Researcher: The target is a TNFR-Cys domain-containing protein from Fundulus heteroclitus, possibly just one domain of it: DDRLLFLLLSVRSWLAHGITAPPTYEHTDPLTGRTVQCDRCPPGTFLRASCSSVTKSDCAPCPKGSFTELWNYIGQCLRCGICGRNQVVKKECSADSDRQCECIQGYFYRQDYDMCVRHSECPSGYGVLTRGTTTHLNPQSISSH

The starting design is an 83-residue minibinder: DDDDDDDDDDDDDEEAAIRYIRQQLRALLRIARRNGRGRQQRRIIRQIEQFLRELEDPGMDYEEAKRFFDYFVERFVEYLKSQ

Backbone model:
């Protein structure tokens, strides 16, 4: 169908532009039906209004808590990510960069669990020996010799 | 009754296009999850997962979904180049 073909062609056009950020995007003025090339918005901003034959793209700064990392023409910024379990913030979110997280000391990220786990506890990763309090309920022998 | 030259039923096409976008983003996630390790991989995975959740909103505007899809494809190619 024409819509599906259009989407496939959009992906192919994007791949052809992959060597540098594309400088423009194509906009069809809904009132006149004419197609113009509009400037993309720089990182840290988003497209508030498309250009016309007589006006420039209106790029607005991302609101707090949101960002864009690429030249773009999206109509709103992406929400900043939140660090997950056993992670701390390495770099806070800014208008042009998502929040960066890292595992806390002694942990590393396991994709199959989608979480940071302690180096010594794979795949159970569930530490019944936590904290070193008397509330341990560990029947498990950990001595592999 | 049905005439492809004169009639364009955009409602069904738009739903199919959003399904296609979802499928493609899931394929990008599979590739990122299998190939690579580190901070950049986790960042793009998290960003795409967040957008997939937003695509489940029944009020998602199709035109905006297309613009975000283009953004994430470009983001993904930049990720691949950084590997």
């Amino acid at each position: 169908d024409d819509r599906l073909l259009f989407l496939l062609l959009s992906v192919r056009s994007w791949l052809a532009h992959g060597i540098t950020a594309p400088p423009t995007y194509e906009h069809t003025d809904p009132l006149t039906g004419r197609t113009v090339q509009c400037d993309r918005c720089p990182p840290g901003t988003f497209l508030r209004a498309s250009c016309s034959s007589v006006t420039k793209s209106d790029c607005a700064p991302c609101p707090k808590g949101s960002f864009t990392e690429l030249w773009n023409y999206i109509g709103q910024c992406l929400r900043c990510g939140i660090c997950g379990r056993n992670q701390v913030v390495k770099k806070e979110c800014s208008a042009d960069s998502d929040r960066q997280c890292e595992c806390i000391q002694g942990y590393f990220y396991r994709q199959d669990y989608d979480m940071c786990v302690r180096h010594s506890e794979c795949p159970s990763g569930y530490g019944v020996l936590t904290r070193g309090t008397t509330t341990h309920l560990n029947p498990q022998s950990i001595s592999s010799h | 009754d049905d005439d492809d030259d004169d009639d364009d039923d955009d409602d069904d096409d738009e739903e199919a296009a959003i399904r296609y976008i979802r499928q493609q983003l899931r394929a990008l996630l599979r590739i990122a999850r299998r190939n690579g390790r580190g901070r950049q991989q986790r960042r793009i995975i998290r960003q795409i997962e967040q957008f997939l959740r937003e695509l489940e909103d029944p009020g998602m505007d199709y035109e905006e979904a297309k613009r975000f899809f283009d953004y994430f494809v470009e983001r993904f190619v930049e990720y691949l180049k950084s590997q």

How does it sit?

Modeller: The structures and outcomes here all come from computational prediction, not measurement. Binder helix 3 lies along a target loop, with Y71 against the target's L70, N72, I74 and L78, and F68 and F72 alongside. Helix 2 adds polar contacts. Binder R43 and R75 both form salt bridges with target E69, while binder R39 is near the like-charged target K90.

Researcher: Is binding preserved in the candidate with Y20F, R43Y and V73Q?

Modeller: No, predicted binding is greatly reduced, so the start remains the baseline. In helix 2, R43 gives up its salt bridge with target E69 for a tyrosine resting on target D98. The binder moves, and its E64 loses a hydrogen bond to the target's G75 backbone. Positions 20 and 73 make no steady contact before or after. Removing a positive charge from beside acidic residues is a plausible cause, but it isn't tested separately.

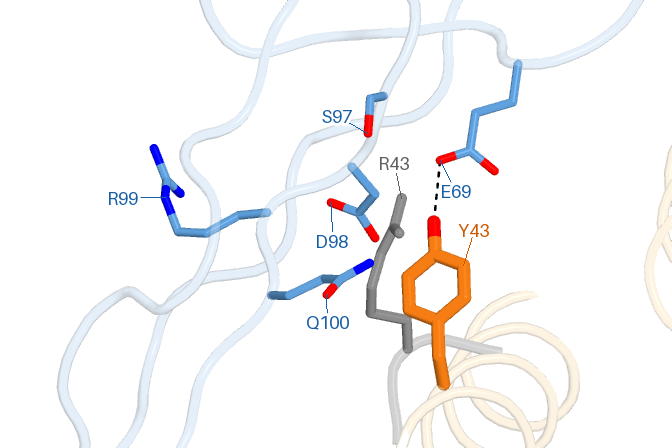
R43Y near target E69, D98 and Q100, with the old side chain gray, the new one orange and target residues blue. In every panel, a dashed line is a polar contact in that particular model; only those that persist from model to model count as bonds in the text.

Researcher: Do R39K and Q41R impair binding?

Modeller: No, predicted binding is left intact, with no gain to carry forward. Lysine at 39 is still a positive charge beside target K90, so any repulsion presumably persists. R41, also in helix 2, leans on target Q111, which the glutamine only grazed. The binder shifts and picks up contacts with target L7 and L15, to no net benefit.

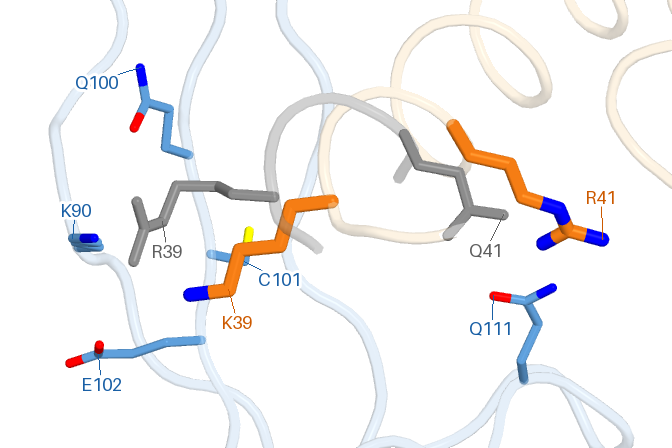
R39K and Q41R with target K90, Q100 and Q111.

Researcher: With K66H, F68L and V73T in helix 3, is binding stronger or weaker?

Modeller: Neither; it is predicted to be about equal, and the baseline stays. F68 spans target I74, Q76 and L78, whereas the smaller leucine keeps only I74 as the binder resettles. T73 brushes target W14, and position 66 remains out of contact. The full aromatic ring at 68 seems dispensable here.

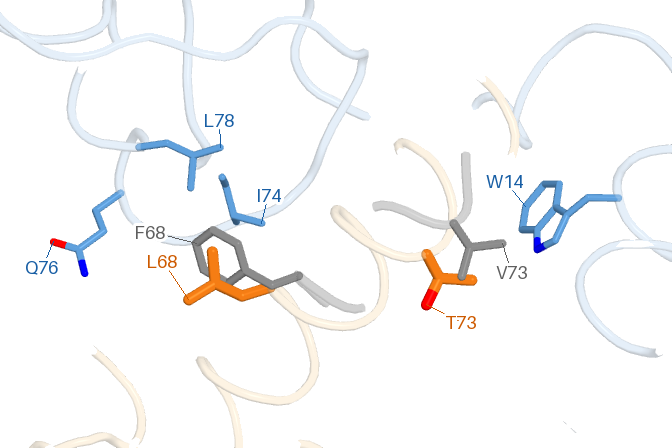
F68L and V73T with target W14, I74, Q76 and L78.

Researcher: Would Q47I and V73Y hurt the binder's grip?

Modeller: Yes, they are expected to weaken it, and both are dropped. Isoleucine cannot make the hydrogen bond that Q47 in helix 2 offers target D98. Y73 reaches target V11, but the binder's position changes and its E49 ends up near the target's acidic D114. The lost bond or that like-charge pairing could outweigh the new hydrophobic contact.

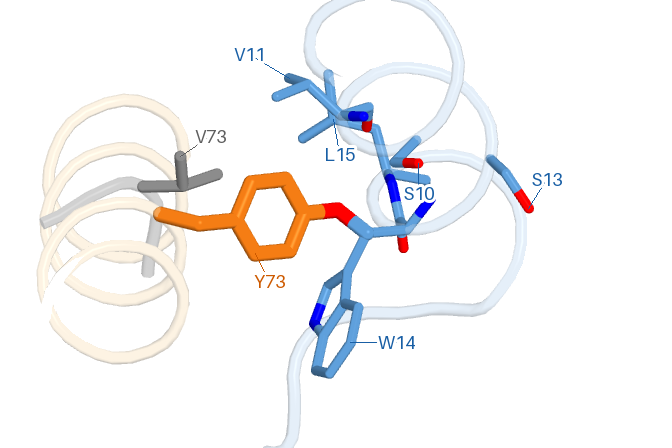
V73Y beside target S10, V11, W14 and L15.

Researcher: Is it true that Q47H, E74A and E78K would leave binding unaffected?

Modeller: No, predicted binding drops, so the baseline stands. H47 also lacks the bond to target D98. In helix 3, A74 keeps the contact with target W14 but loses the glutamate's salt bridge to target R40, and K78 only skims target I19, E69 and L70. With the binder displaced, its F72 leaves target L78. Any of these losses might contribute.

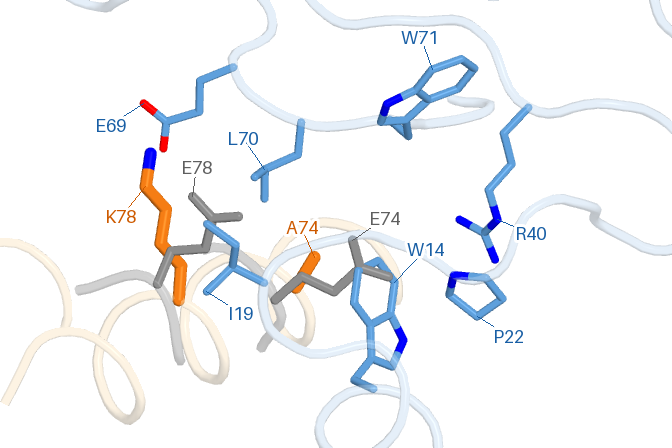
E74A and E78K with target W14, I19, R40, E69 and L70.

Researcher: Is the candidate with Q50E and E74A an improvement over the baseline?

Modeller: Yes, a predicted improvement, and it becomes the new baseline. Q50 in helix 2 hardly meets target R79, but glutamate supplies the opposite charge and forms a salt bridge. A74 again stays against target W14 without the bridge to target R40, and binder F69 now reaches target L7. The new charge pair is an appealing explanation, though the alanine may share the credit.

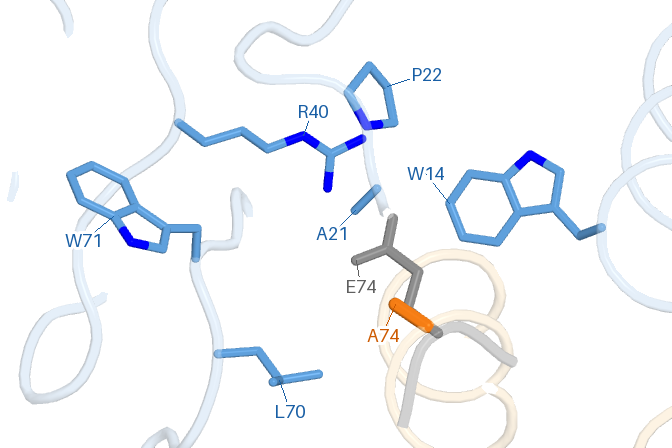
E74A with target W14, R40, L70 and W71.

Researcher: Is binding preserved with R75M alone?

Modeller: Yes, essentially preserved in the prediction, and the baseline is unchanged. This helix 3 position loses its salt bridge with target E69 and keeps only a light touch on target L70. Binder Y20 gains a contact with target R3, while binder D70 loses its hydrogen bond to target Y73. The bridge from 75 appears to be worth little on balance.

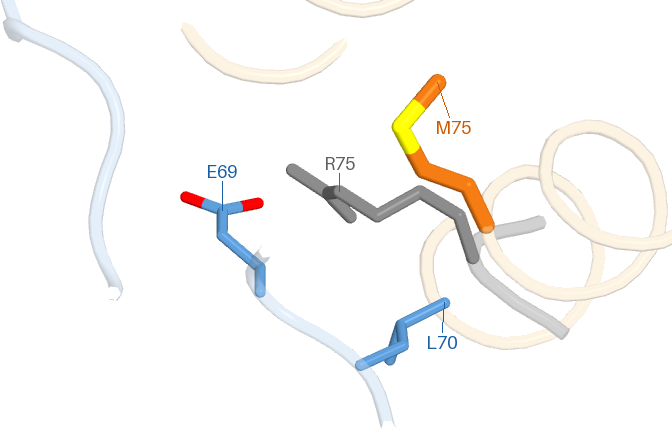
R75M with target E69 and L70.

Researcher: Does R39Q impair binding?

Modeller: No, it improves predicted binding and joins the baseline. The arginine presses against target K90, positive against positive. Neutral glutamine sits lightly by target K90, Q100 and C101. Elsewhere, binder E54 gains a salt bridge with target R79, and binder D70 meets target W14. This substitution stands alone, and relief of repulsion is the likely reason, which fits the lack of gain with lysine.

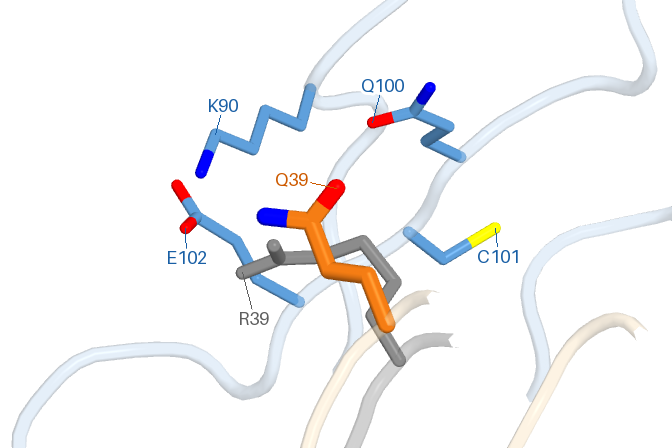
R39Q with target K90, Q100, C101 and E102.

Researcher: Stronger or weaker with A17L and R67Q?

Modeller: Much weaker, as modelled, so neither is kept. L17 in helix 1 just reaches target L4. Q67 in helix 3 retains the arginine's contacts with target Y73 and I74 and adds a hydrogen bond to the target's G75 backbone. Binder E54 does lose its bridge to target R79, but the contacts don't readily explain so large a fall.

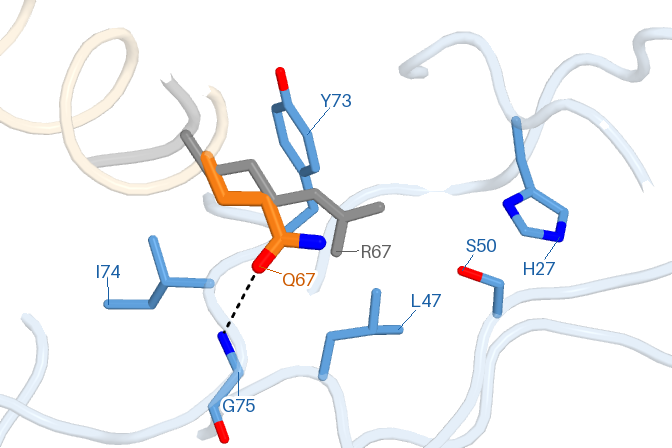
R67Q with target S50, Y73, I74 and G75.

Researcher: Would R33V and F68W hurt the grip?

Modeller: No, predicted binding holds steady, and so does the baseline. Tryptophan covers the same target I74, Q76 and L78 as phenylalanine, while V33 in helix 1 gives up a faint contact with target Q111. As the binder repositions, its Q39 hydrogen bonds to target Q87, but its R43 loses the bridge to target E69. The gains and losses may cancel.

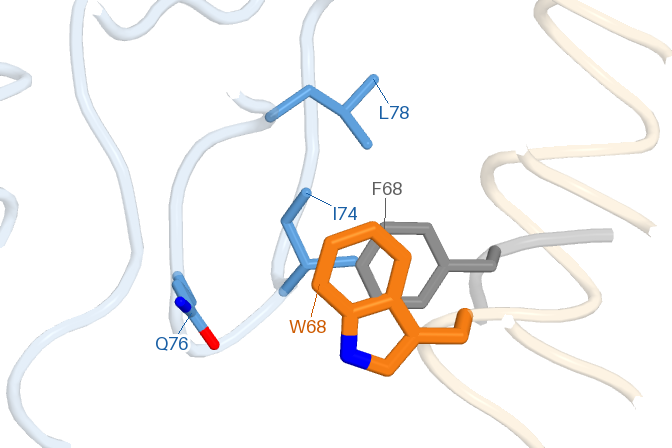
F68W with target I74, Q76 and L78.

Researcher: Would Q41M, R75M and Y79K leave binding unaffected?

Modeller: No, predicted binding rises, and all three enter the baseline. M75 exchanges target E69 and L70 for target L78, a suitably hydrophobic partner. Neither M41 nor K79 makes steady contact. Helix 1 engages the target's N-terminal helix, with binder Y20 and I21 on target F6 and Y20 hydrogen bonding to the target's L5 backbone. Binder R43 leaves target E69 and now pairs with target D98. R75M alone was neutral on an earlier baseline, so the gain can't be assigned to one substitution.

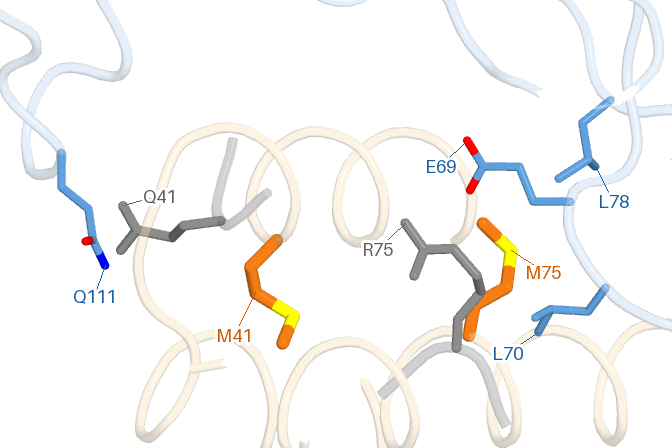
R75M and Q41M with target E69, L70, L78 and Q111.

Researcher: Do Q24V, Q39M and R43K improve on that baseline?

Modeller: No, they are a predicted step backward and are discarded. Q24 in helix 1 hydrogen bonds to the backbone of target R3, F6 and L7. Valine has no polar group for that and loses contact, while binder Y20 and I21 slip off target F6. M39 trades its hydrogen bond with target Q87 for broader packing. K43 bonds to the target's R99 backbone instead of pairing with target D98. The lost polar contacts probably matter, though their shares are unclear.

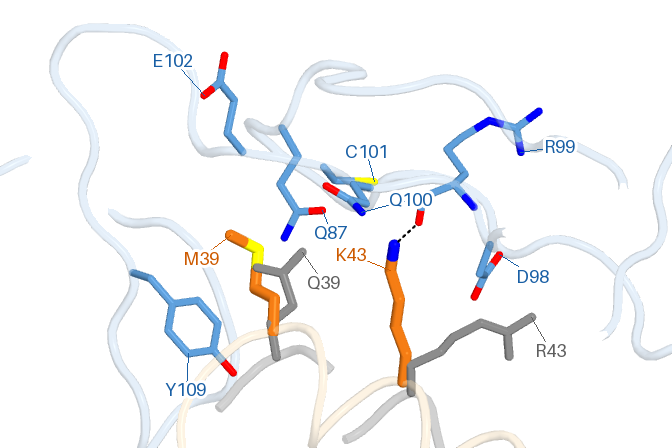
Q39M and R43K with target Q87, D98, R99 and Y109.

Researcher: Is binding preserved with D70E?

Modeller: Yes, it is computed to be essentially the same, and D70 stays. Either acid in this helix 3 position hydrogen bonds to target Y73, so the extra length seems tolerated. Helix 1 loses some of its hold on target L5, F6 and L7 without a noticeable cost.

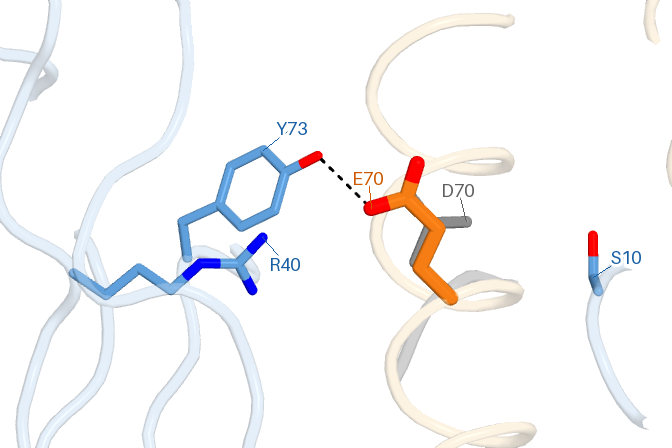
D70E with target S10, R40 and Y73.

Researcher: Does A27G impair binding?

Modeller: No, predicted binding is intact, and the baseline keeps alanine. Both residues only graze target L4 and L7 from helix 1, so the methyl group probably contributes little to the interface.

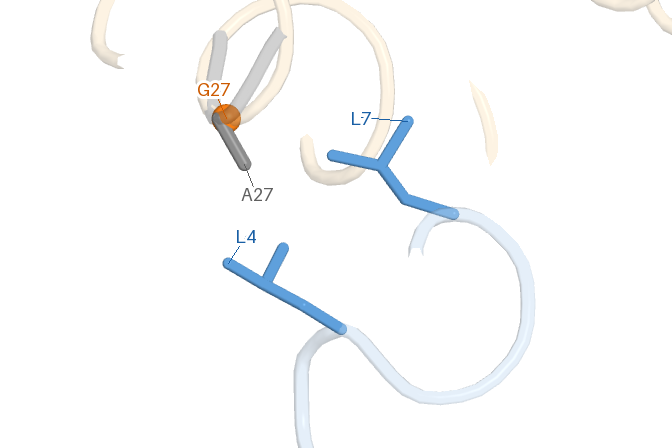
A27G with target L4 and L7.

Researcher: Is E64H stronger or weaker?

Modeller: About equal in the prediction, so it isn't adopted. In this baseline, E64 in helix 3 has no steady target contact. Histidine lies against target Q76, apparently too modest an addition to register.

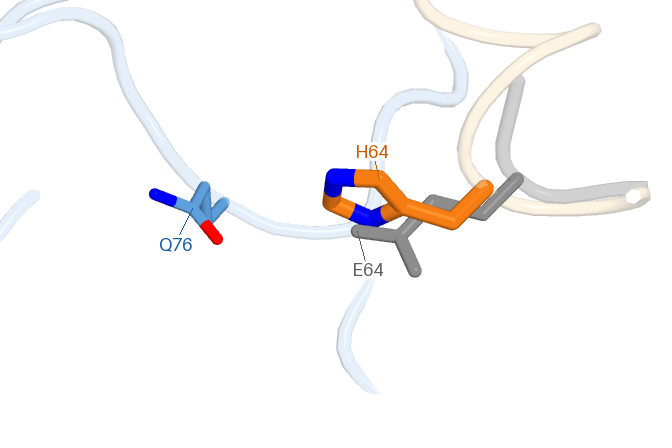
E64H with target Q76.

Researcher: Would D6M and F68M hurt the grip?

Modeller: No, binding is expected to hold steady, and the baseline carries on. Position 6 is out of contact either way. M68 keeps target I74 and Q76 but not L78. Binder E64 regains its bond to the target's G75 backbone, while binder R67 loses one to target S50. Position 68 again seems to accept a different hydrophobic shape.

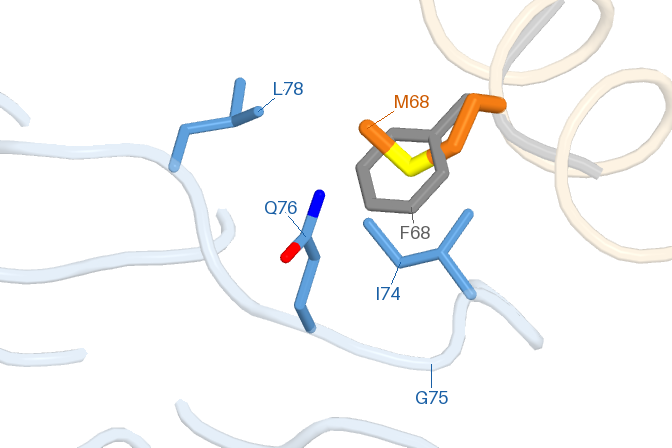
F68M with target I74, G75, Q76 and L78.

Researcher: Would D10E, Q47H and F68M leave binding unaffected?

Modeller: Yes, predicted binding is essentially unaffected, and none is retained. Q47 now makes only glancing contacts, whereas histidine settles against target F67 and L78 and hydrogen bonds to target D98, which it failed to do on the starting design. However, binder E50 loses its bridge to target R79, and M68 holds only target I74. Position 10 makes no steady contact. It looks like an even trade.

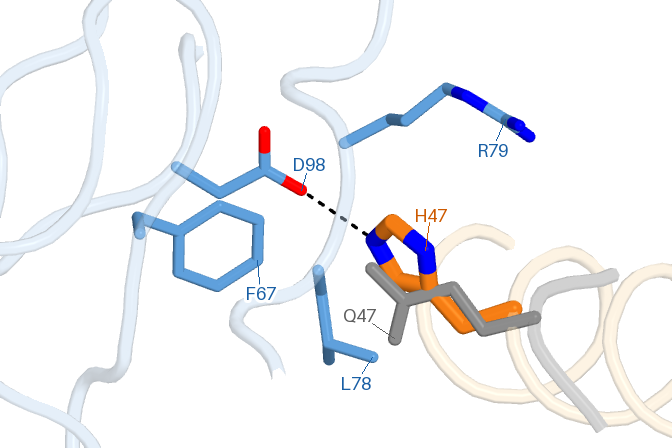
Q47H with target F67, L78, R79 and D98.

Researcher: Are A17K and Q47H an improvement over the baseline?

Modeller: No, they are predicted to be on par, so the baseline remains. K17 makes no steady contact. H47 again engages target F67, L78 and D98, and binder E50 again loses target R79. That recurrence suggests the histidine's contacts come at the salt bridge's expense.

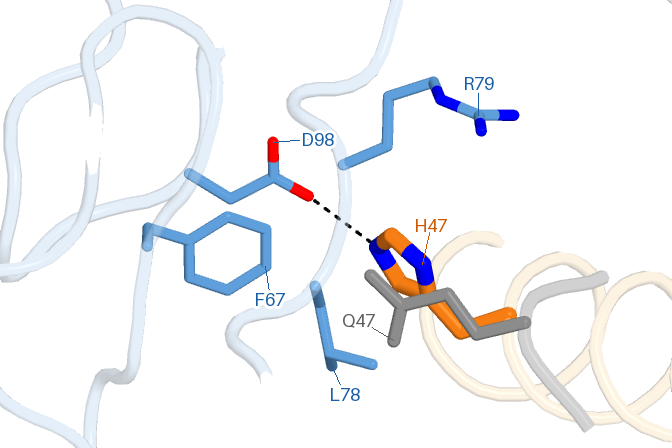
Q47H, from the candidate with A17K, beside target F67, L78, R79 and D98.

Researcher: Which design is best overall?

Modeller: The one carrying R39Q, Q41M, Q50E, E74A, R75M and Y79K. Its modelled interface is confident, and it is predicted to bind far better than the start: DDDDDDDDDDDDDEEAAIRYIRQQLRALLRIARRNGRGQQMRRIIRQIEEFLRELEDPGMDYEEAKRFFDYFVAMFVEKLKSQ

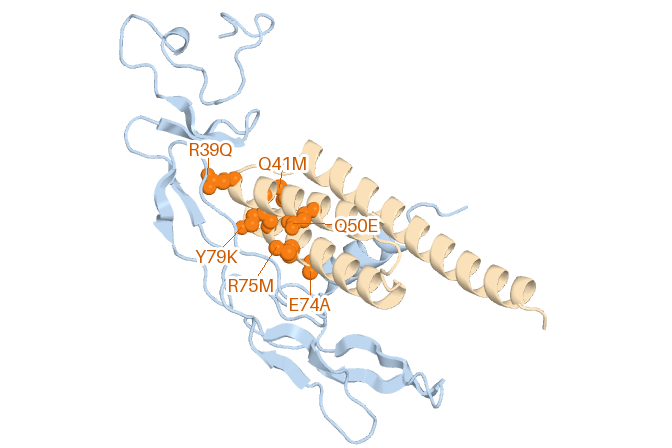
The final complex, with the target pale blue, the binder pale orange and side chains that differ from the start as orange spheres.

Researcher: What does this target want from a binder?

Modeller: The predictions favor a largely hydrophobic helix 3. Binder F68, Y71, F72 and M75 gather around target L78, with Y71 also bonding to the loop's backbone. Position 68 tolerates leucine, methionine or tryptophan, and 70 takes either acid opposite target Y73. Binder F69, V73, A74 and V77 cover the target's N-terminal helix, while Y20 and Q24 supply hydrogen bonds to the target backbone there.

On helix 2, they favor matched charges: glutamate at 50 for target R79, arginine at 43 and 46 for target D98 and D114, and neutral glutamine at 39. They argue against a positive charge at 39, near target K90. More tentatively, since these were only changed in combination, they discourage replacing Q24, R43 or R67, or placing isoleucine at 47 near target D98.